Designing a minibinder against HapK

How do you grip a protein surface that mixes small, greasy and acidic side chains? This site on the REDY-like protein HapK, from the Terrabacteria group, is mostly helical. Its alanines offer little to hold, its aromatic rings present broader nonpolar faces, and its carboxylates are costly to take out of water.

The target sequence is: MPVVFFLNKLRDGVDPDAYEKWIREVDYPTARALPQIKSYVVAKIDGTLDGKPSPYPYIERVEITDLAEYQAALANGEGMEDFFNQWSSFVGESIAVHGEEIE

The starting binder, 84 residues long, is: MNVKILQIALGALVNFAKRPLTRKEARAVKRLTRELEPILAKYDALAPGDDAGRAVVDKEAQVTFKETKVVLRSLLKKFLAQRQ

Computed backbone of the complex, before any changes:
């Protein structure tokens, strides 16, 4: 099953509660309206198992239909530029990776 | 132009190039890739928090991408329409 993960760190000074509200009110509805996205969740990472802060406090998991079609939908969708400008106002560093879930 | 969108667009072009393409499509993919890669390299070269440098690259991208954006969006829309 094809998946994309985003490993995210917020910009300095961003309120995590404001970001999480934006996730619920804008991010989730936007992502879940796309036919190329089968499932989308964001995990808040409380820390490493040995009790240290995570270098990426938020991880997005995106279950997708097809990588190229997912990428095309994000790059070309109506309103996607405004969406990503909003996302970038919260997220300062992001590593995006893709692969297959081992079933 | 948002950098994440540009990264995703380049990825789409790379992955579509793995499929059978017409000669026109292959030329369009090659042209768009050649125009996107230098812009992304300039963004990648910026130090974290370099807002002034980011603004310069943003202006260059906007100028370079004016016509390219139309061709890119048309190509990607065509690929998505095959999934009706």
């Amino acid at each position: 099953m094809p998946v994309v993960f985003f490993l995210n760190k917020l910009r300095d000074g961003v309120d995590p509660d404001a970001y999480e509200k934006w996730i619920r009110e804008v991010d989730y509805p936007t992502a879940r309206a796309l036919p190329q996205i089968k499932s989308y969740v964001v995990a808040k990472i409380d820390g490493t198992l040995d009790g240290k802060p995570s270098p990426y406090p938020y991880i997005e998991r995106v279950e997708i239909t097809d990588l190229a079609e997912y990428q095309a939908a994000l790059a070309n969708g109506e309103g996607m530029e405004d969406f990503f400008n909003q996302w970038s106002s919260f997220v300062g560093e992001s590593i995006a990776v893709h692969g297959e879930e081992i079933e | 132009m948002n950098v994440k969108i540009l990264q995703i667009a380049l990825g789409a072009l790379v992955n579509f190039a793995k499929r059978p393409l017409t000669r026109k499509e292959a030329r369009a993919v090659k042209r768009l890739t050649r125009e996107l890669e230098p812009i992304l390299a300039k963004y990648d070269a910026l130090a974290p928090g370099d807002d002034a440098g980011r603004a310069v690259v943003d202006k260059e991208a906007q100028v370079t991408f004016k016509e390219t954006k139309v061709v890119l969006r048309s190509l990607l829309k065509k690929f998505l329409a095959q999934r009706q």

All the structures and binding effects here are a structure prediction model's presumably sensible guesses, and none has been measured.

At the start, the binder's first helix runs from the target's Phe84 and Trp87, past Gln71, to Ala68. Its third helix meets the target from Glu81 to Glu69. A script chooses the substitutions, and each candidate is built on the running best and compared with it.

What does A12I+R73V do to the starting design?

Prediction: The calculation strongly disfavors it. Binder Ala12, in helix 1, rests against target Gln71 and hydrogen-bonds to it through the backbone, while Arg73, in helix 3, touches target Asn76. The candidate cannot be placed reliably on the target. A branched isoleucine may crowd the close approach at position 12, but either substitution could be responsible.

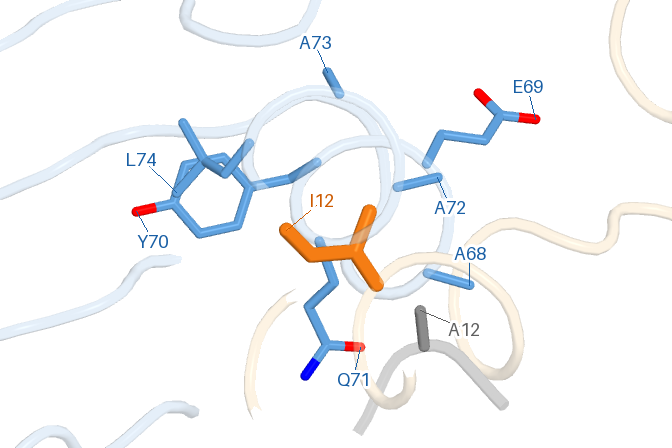
A12I laid onto the earlier pose, with the old side chain gray, the new one orange and target residues Ala68 through Leu74 blue. Each close-up shows one of several predicted models, with close polar atoms joined by dashes; the discussion ignores those that don't recur across predictions.

How does N2W+L80N fare?

Prediction: It is expected to be a much weaker binder. Asn2, just ahead of the binder's first helix, hydrogen-bonds to target Asn85, Ser88 and the backbone of Phe84. Leu80, in helix 3, covers target Glu69, Ala72 and Ala73. Tryptophan is unlikely to reproduce that polar network, and asparagine offers less nonpolar surface than leucine. No dependable complex emerges, and the two effects cannot be separated.

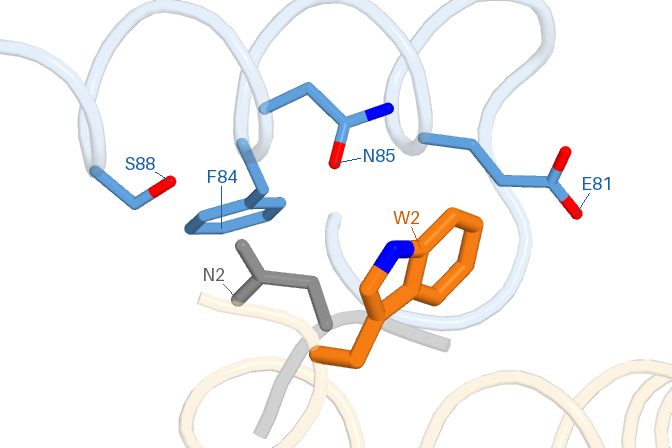
N2W beside target Glu81, Phe84, Asn85 and Ser88.

What happens with K4A, near the start of helix 1?

Prediction: The candidate underperforms in silico. Binder Lys4 lies against target Phe84 and Trp87, whereas alanine meets Phe6 and Trp87. Binder Asn2 also gives up target Phe84 and Asn85 for Trp87 and the backbone of Val91, and binder Ile8 reaches target Phe6. Lysine's long hydrocarbon stem may help hold this end of the helix in position.

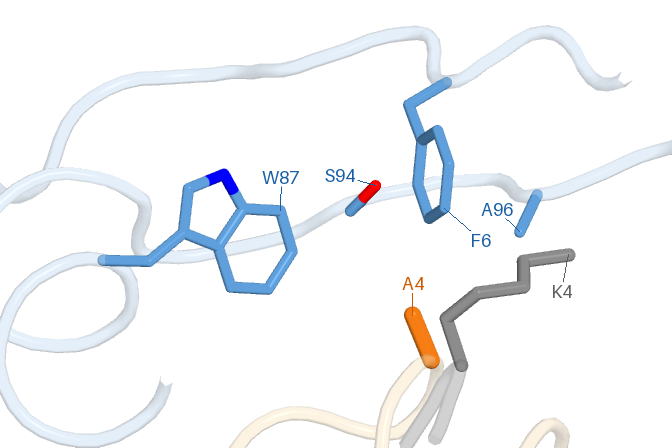
K4A, with the old binder laid onto the new pose, near target Phe6, Trp87, Ser94 and Ala96.

What about F16M, at the other end of that helix?

Prediction: This one is favored by the calculation and becomes the running best. Binder Phe16 lies over target Ala68 and Ala72, while methionine only grazes Ala68. Elsewhere, binder Asn15 gains contact with target Leu67, and binder Leu76 with target Ala75. Trading a rigid ring for a flexible chain may let the neighboring residues settle closer.

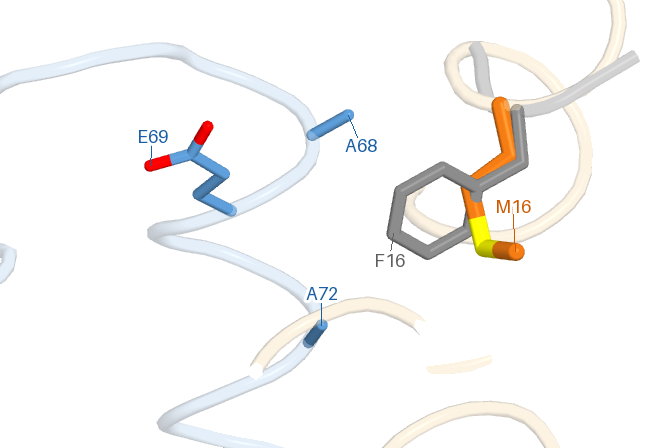
F16M next to target Ala68, Glu69 and Ala72.

With Met16 in place, what does A9L do?

Prediction: A weaker binder is expected. Ala9, in the binder's first helix, just brushes target Ala75, and leucine makes fuller contact with it. That gain does not explain the result, though the space may suit only a small side chain.

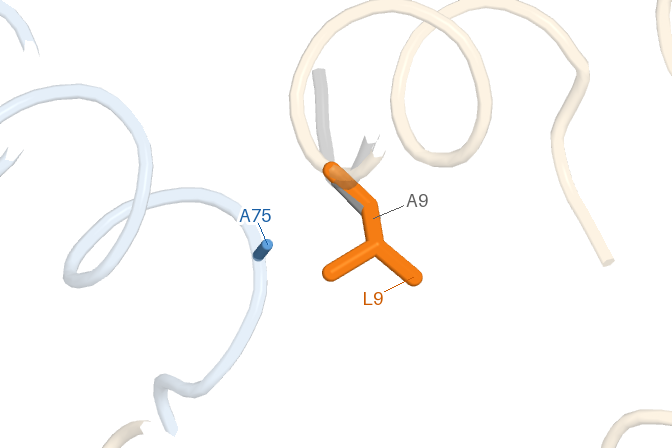
A9L opposite target Ala75.

How does K4F+L40I compare?

Prediction: It is about level in silico and is not carried forward. Phenylalanine at binder position 4 keeps lysine's contacts with target Phe84 and Trp87 and adds Phe6. Position 40, in helix 2, has no lasting target contact with either side chain. Nonpolar reach may matter more than charge at position 4, although the two substitutions could be offsetting each other.

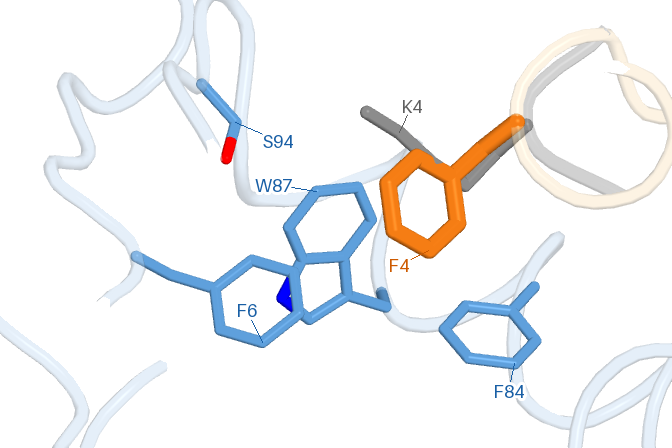
K4F among target Phe6, Phe84, Trp87 and Ser94.

What follows from A9Y?

Prediction: It underperforms by a wide margin in silico. Tyrosine presses against target Ala75, which alanine only skims. Binder Met16 and Leu76 pick up contacts, but Leu76 leaves target Ala75, binder Lys4 leaves target Phe84, and binder Ala12 loses its hydrogen bond to target Gln71. The ring seems to act as a wedge that shifts the interface.

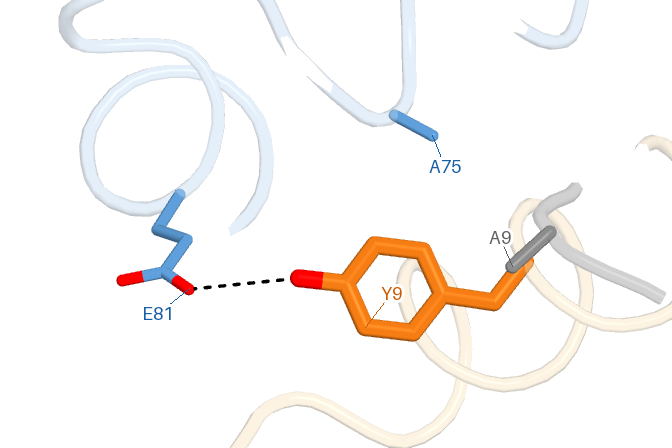
A9Y with target Ala75 and Glu81.

What is the effect of I8Q?

Prediction: Binding is expected to be far weaker. Binder Ile8 projects from helix 1 into a patch formed by target Gln71, Leu74 and Phe84. With glutamine there, the model finds no convincing arrangement. Burying an amide against leucine and phenylalanine probably strips away its water without supplying enough new hydrogen bonds.

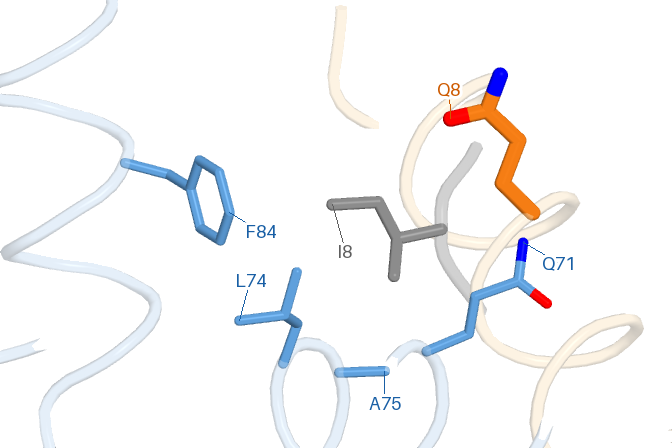
I8Q laid onto the earlier pose, among target Gln71, Leu74, Ala75 and Phe84.

Where does G11T lead?

Prediction: The candidate is heavily disfavored by the calculation. Binder Gly11, in helix 1, makes only glancing contact with target Gln71, and the threonine version has no trustworthy placement. The absence of a side chain may be what leaves room for that glutamine.

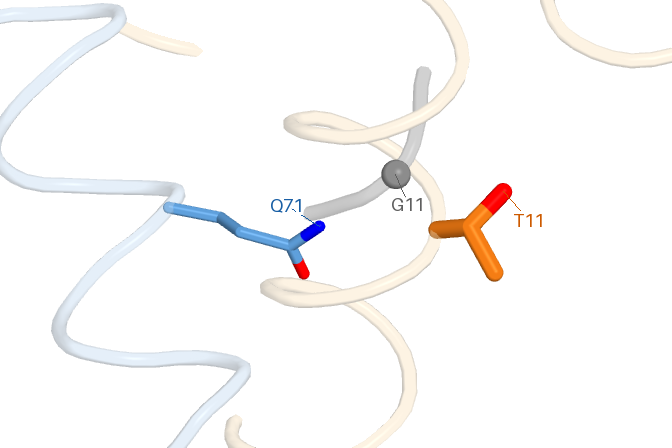
G11T laid onto the earlier pose, beside target Gln71.

How about A9L+R83N?

Prediction: The pair greatly underperforms in silico. Arg83, in the binder's tail, forms a salt bridge with target Glu69, which neutral asparagine cannot do, and leucine again adds bulk opposite target Ala75. How this candidate would sit is uncertain. Since A9L alone is a milder setback, losing the salt bridge plausibly adds to the cost.

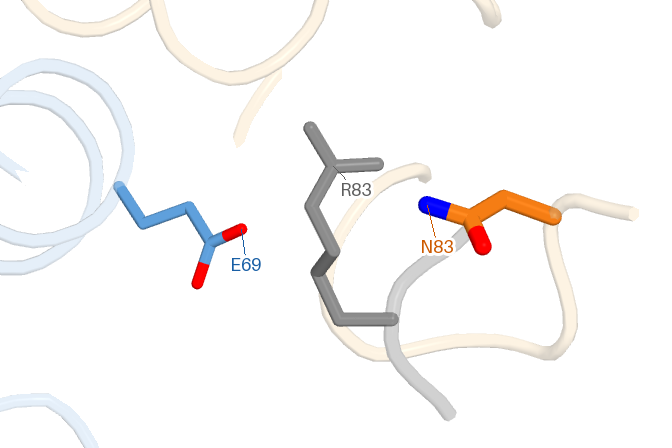
R83N laid onto the earlier pose, near target Glu69.

What does Q7A+A47D bring?

Prediction: A much weaker binder is expected. Neither Gln7, in the binder's first helix, nor Ala47, in one of its loops, touches the target consistently, yet the candidate has no well-defined bound position. The contacts do not explain this outcome.

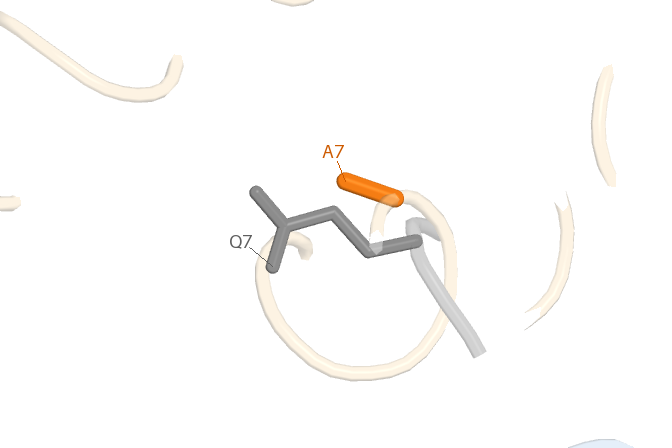
Q7A, with no target residue close enough to be drawn.

What happens with G11S?

Prediction: The calculation disfavors it sharply. Serine adds only a small polar group where the binder's glycine passes target Gln71, but the placement again becomes unreliable. Threonine's branching therefore cannot be the whole story, and even a small side chain may be too much here.

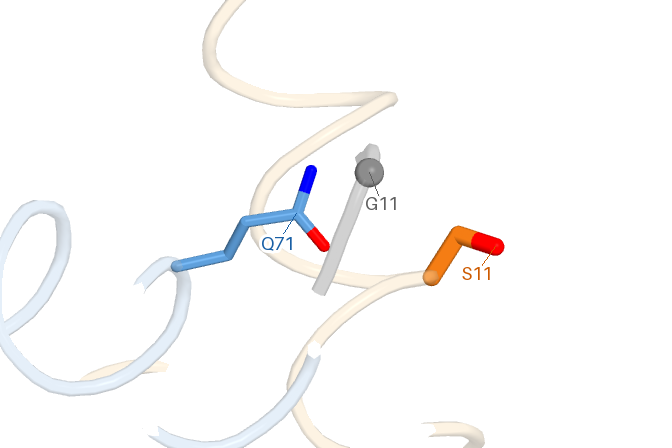
G11S laid onto the earlier pose, beside target Gln71.

How does A9W+A12K fare?

Prediction: It falls far below the running best in silico. Binder Ala9 faces target Ala75, and binder Ala12 nestles against target Gln71 and Ala72. With both enlarged, no credible complex is predicted. Crowding is a reasonable inference, though neither substitution is tested alone.

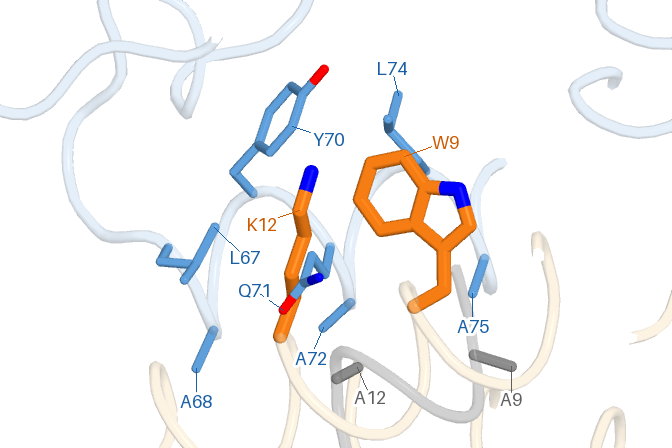
A9W+A12K laid onto the earlier pose, with target residues including Ala68, Gln71, Ala72 and Ala75.

What does L80E do, near the end of helix 3?

Prediction: It is expected to be a much stronger binder, and Glu80 joins Met16 in the running best. Binder Leu80 touches target Gln36, Glu69, Ala72 and Ala73, and glutamate exchanges all that for a hydrogen bond to Gln36. Binder Ile5 gains target Met80, and binder Met16 settles onto target Ala68 and Glu69. Meanwhile, binder Ala12 loses its hydrogen bond to target Gln71, and binder Leu76 leaves target Ala75 and Asn76. Adding an acid near an acidic surface looks risky, but a directed hydrogen bond and a small reseating may outweigh any repulsion.

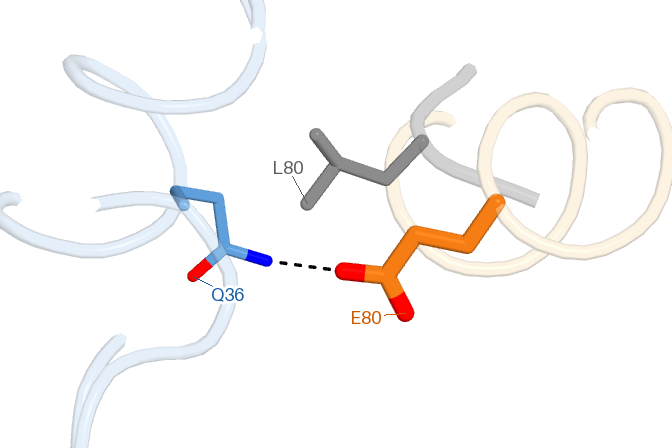
L80E, with the old binder laid onto the new pose, beside target Gln36.

How does A9Y behave on this new background?

Prediction: It is strongly disfavored by the calculation. In place of alanine's faint contact, the binder's tyrosine leans on target Ala75 and hydrogen-bonds to its backbone. However, binder Ile5 loses target Met80, and binder Ala12 loses target Ala72. Bulk here again appears to buy local contact at its neighbors' expense.

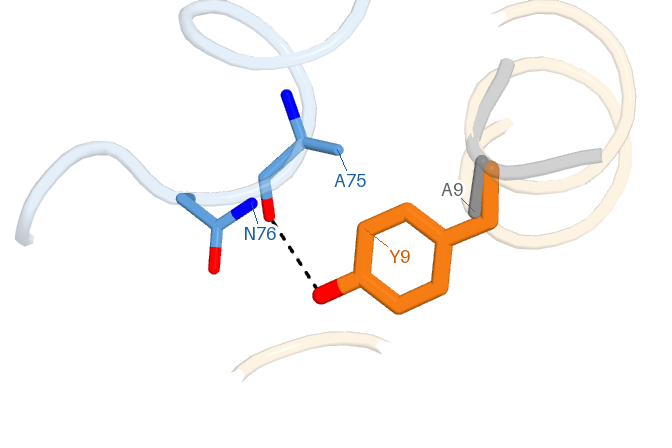
A9Y with target Ala75 and Asn76.

What comes of R19K+Q62R?

Prediction: The pair outperforms the running best in silico, and both substitutions are kept. In the loop after helix 1, binder Lys19 preserves arginine's salt bridges with target Asp66 and Glu69. In helix 3, where Gln62 has no regular target partner, arginine forms a salt bridge with target Glu81. That new pairing is a tempting explanation, but no candidate separates the two changes.

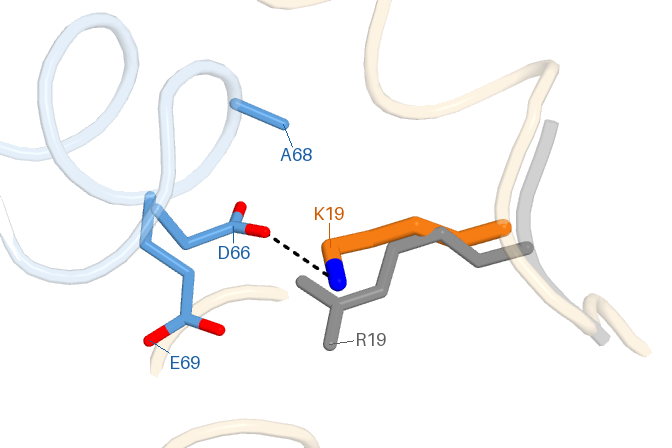
R19K near target Asp66, Ala68 and Glu69.

The overall best design carries F16M+R19K+Q62R+L80E. Its interface is modelled with confidence, and it is expected to be a much stronger binder than the start.

Its sequence is: MNVKILQIALGALVNMAKKPLTRKEARAVKRLTRELEPILAKYDALAPGDDAGRAVVDKEARVTFKETKVVLRSLLKKFEAQRQ

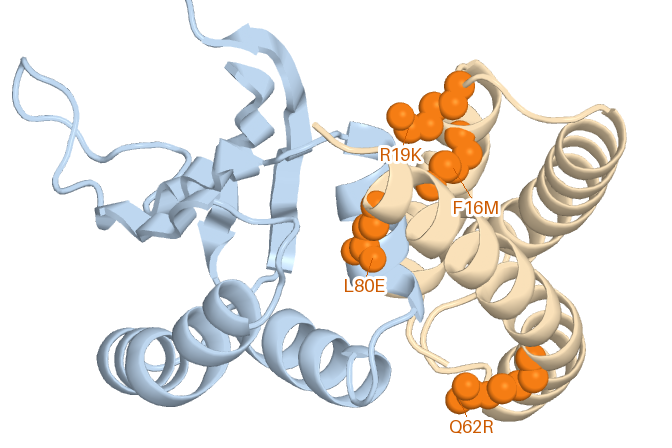
The final complex, with the target pale blue, the binder pale orange and the side chains that differ from the start as orange spheres.

So what does HapK want from a binder? The predictions favor a closely seated first helix, with nonpolar Ile5 and Ile8 against the target's Leu74, Met80 and Phe84 patch. Amides flank this core: binder Asn2 hydrogen-bonds around target Asn85, and binder Asn15 to target Gln71. Binder position 4 seems to need enough length to reach target Phe84, and position 16 does better with flexible methionine than with phenylalanine. On helix 3, Leu76 covers target Ala72 and Ala73.

Around the edge, the favored design sets positive side chains at binder positions 19, 62 and 83 against the target's Asp66, Glu69 and Glu81, and gives position 80 a glutamate that hydrogen-bonds to target Gln36. The calculations argue against glutamine at binder position 8 and against enlarging Ala9 or Gly11. The same caution probably applies to enlarging Ala12 or removing the charge of Arg83, though these are only changed in pairs. Where the binder's first helix passes target Gln71 and Ala75, the predictions favor letting its small residues stay small.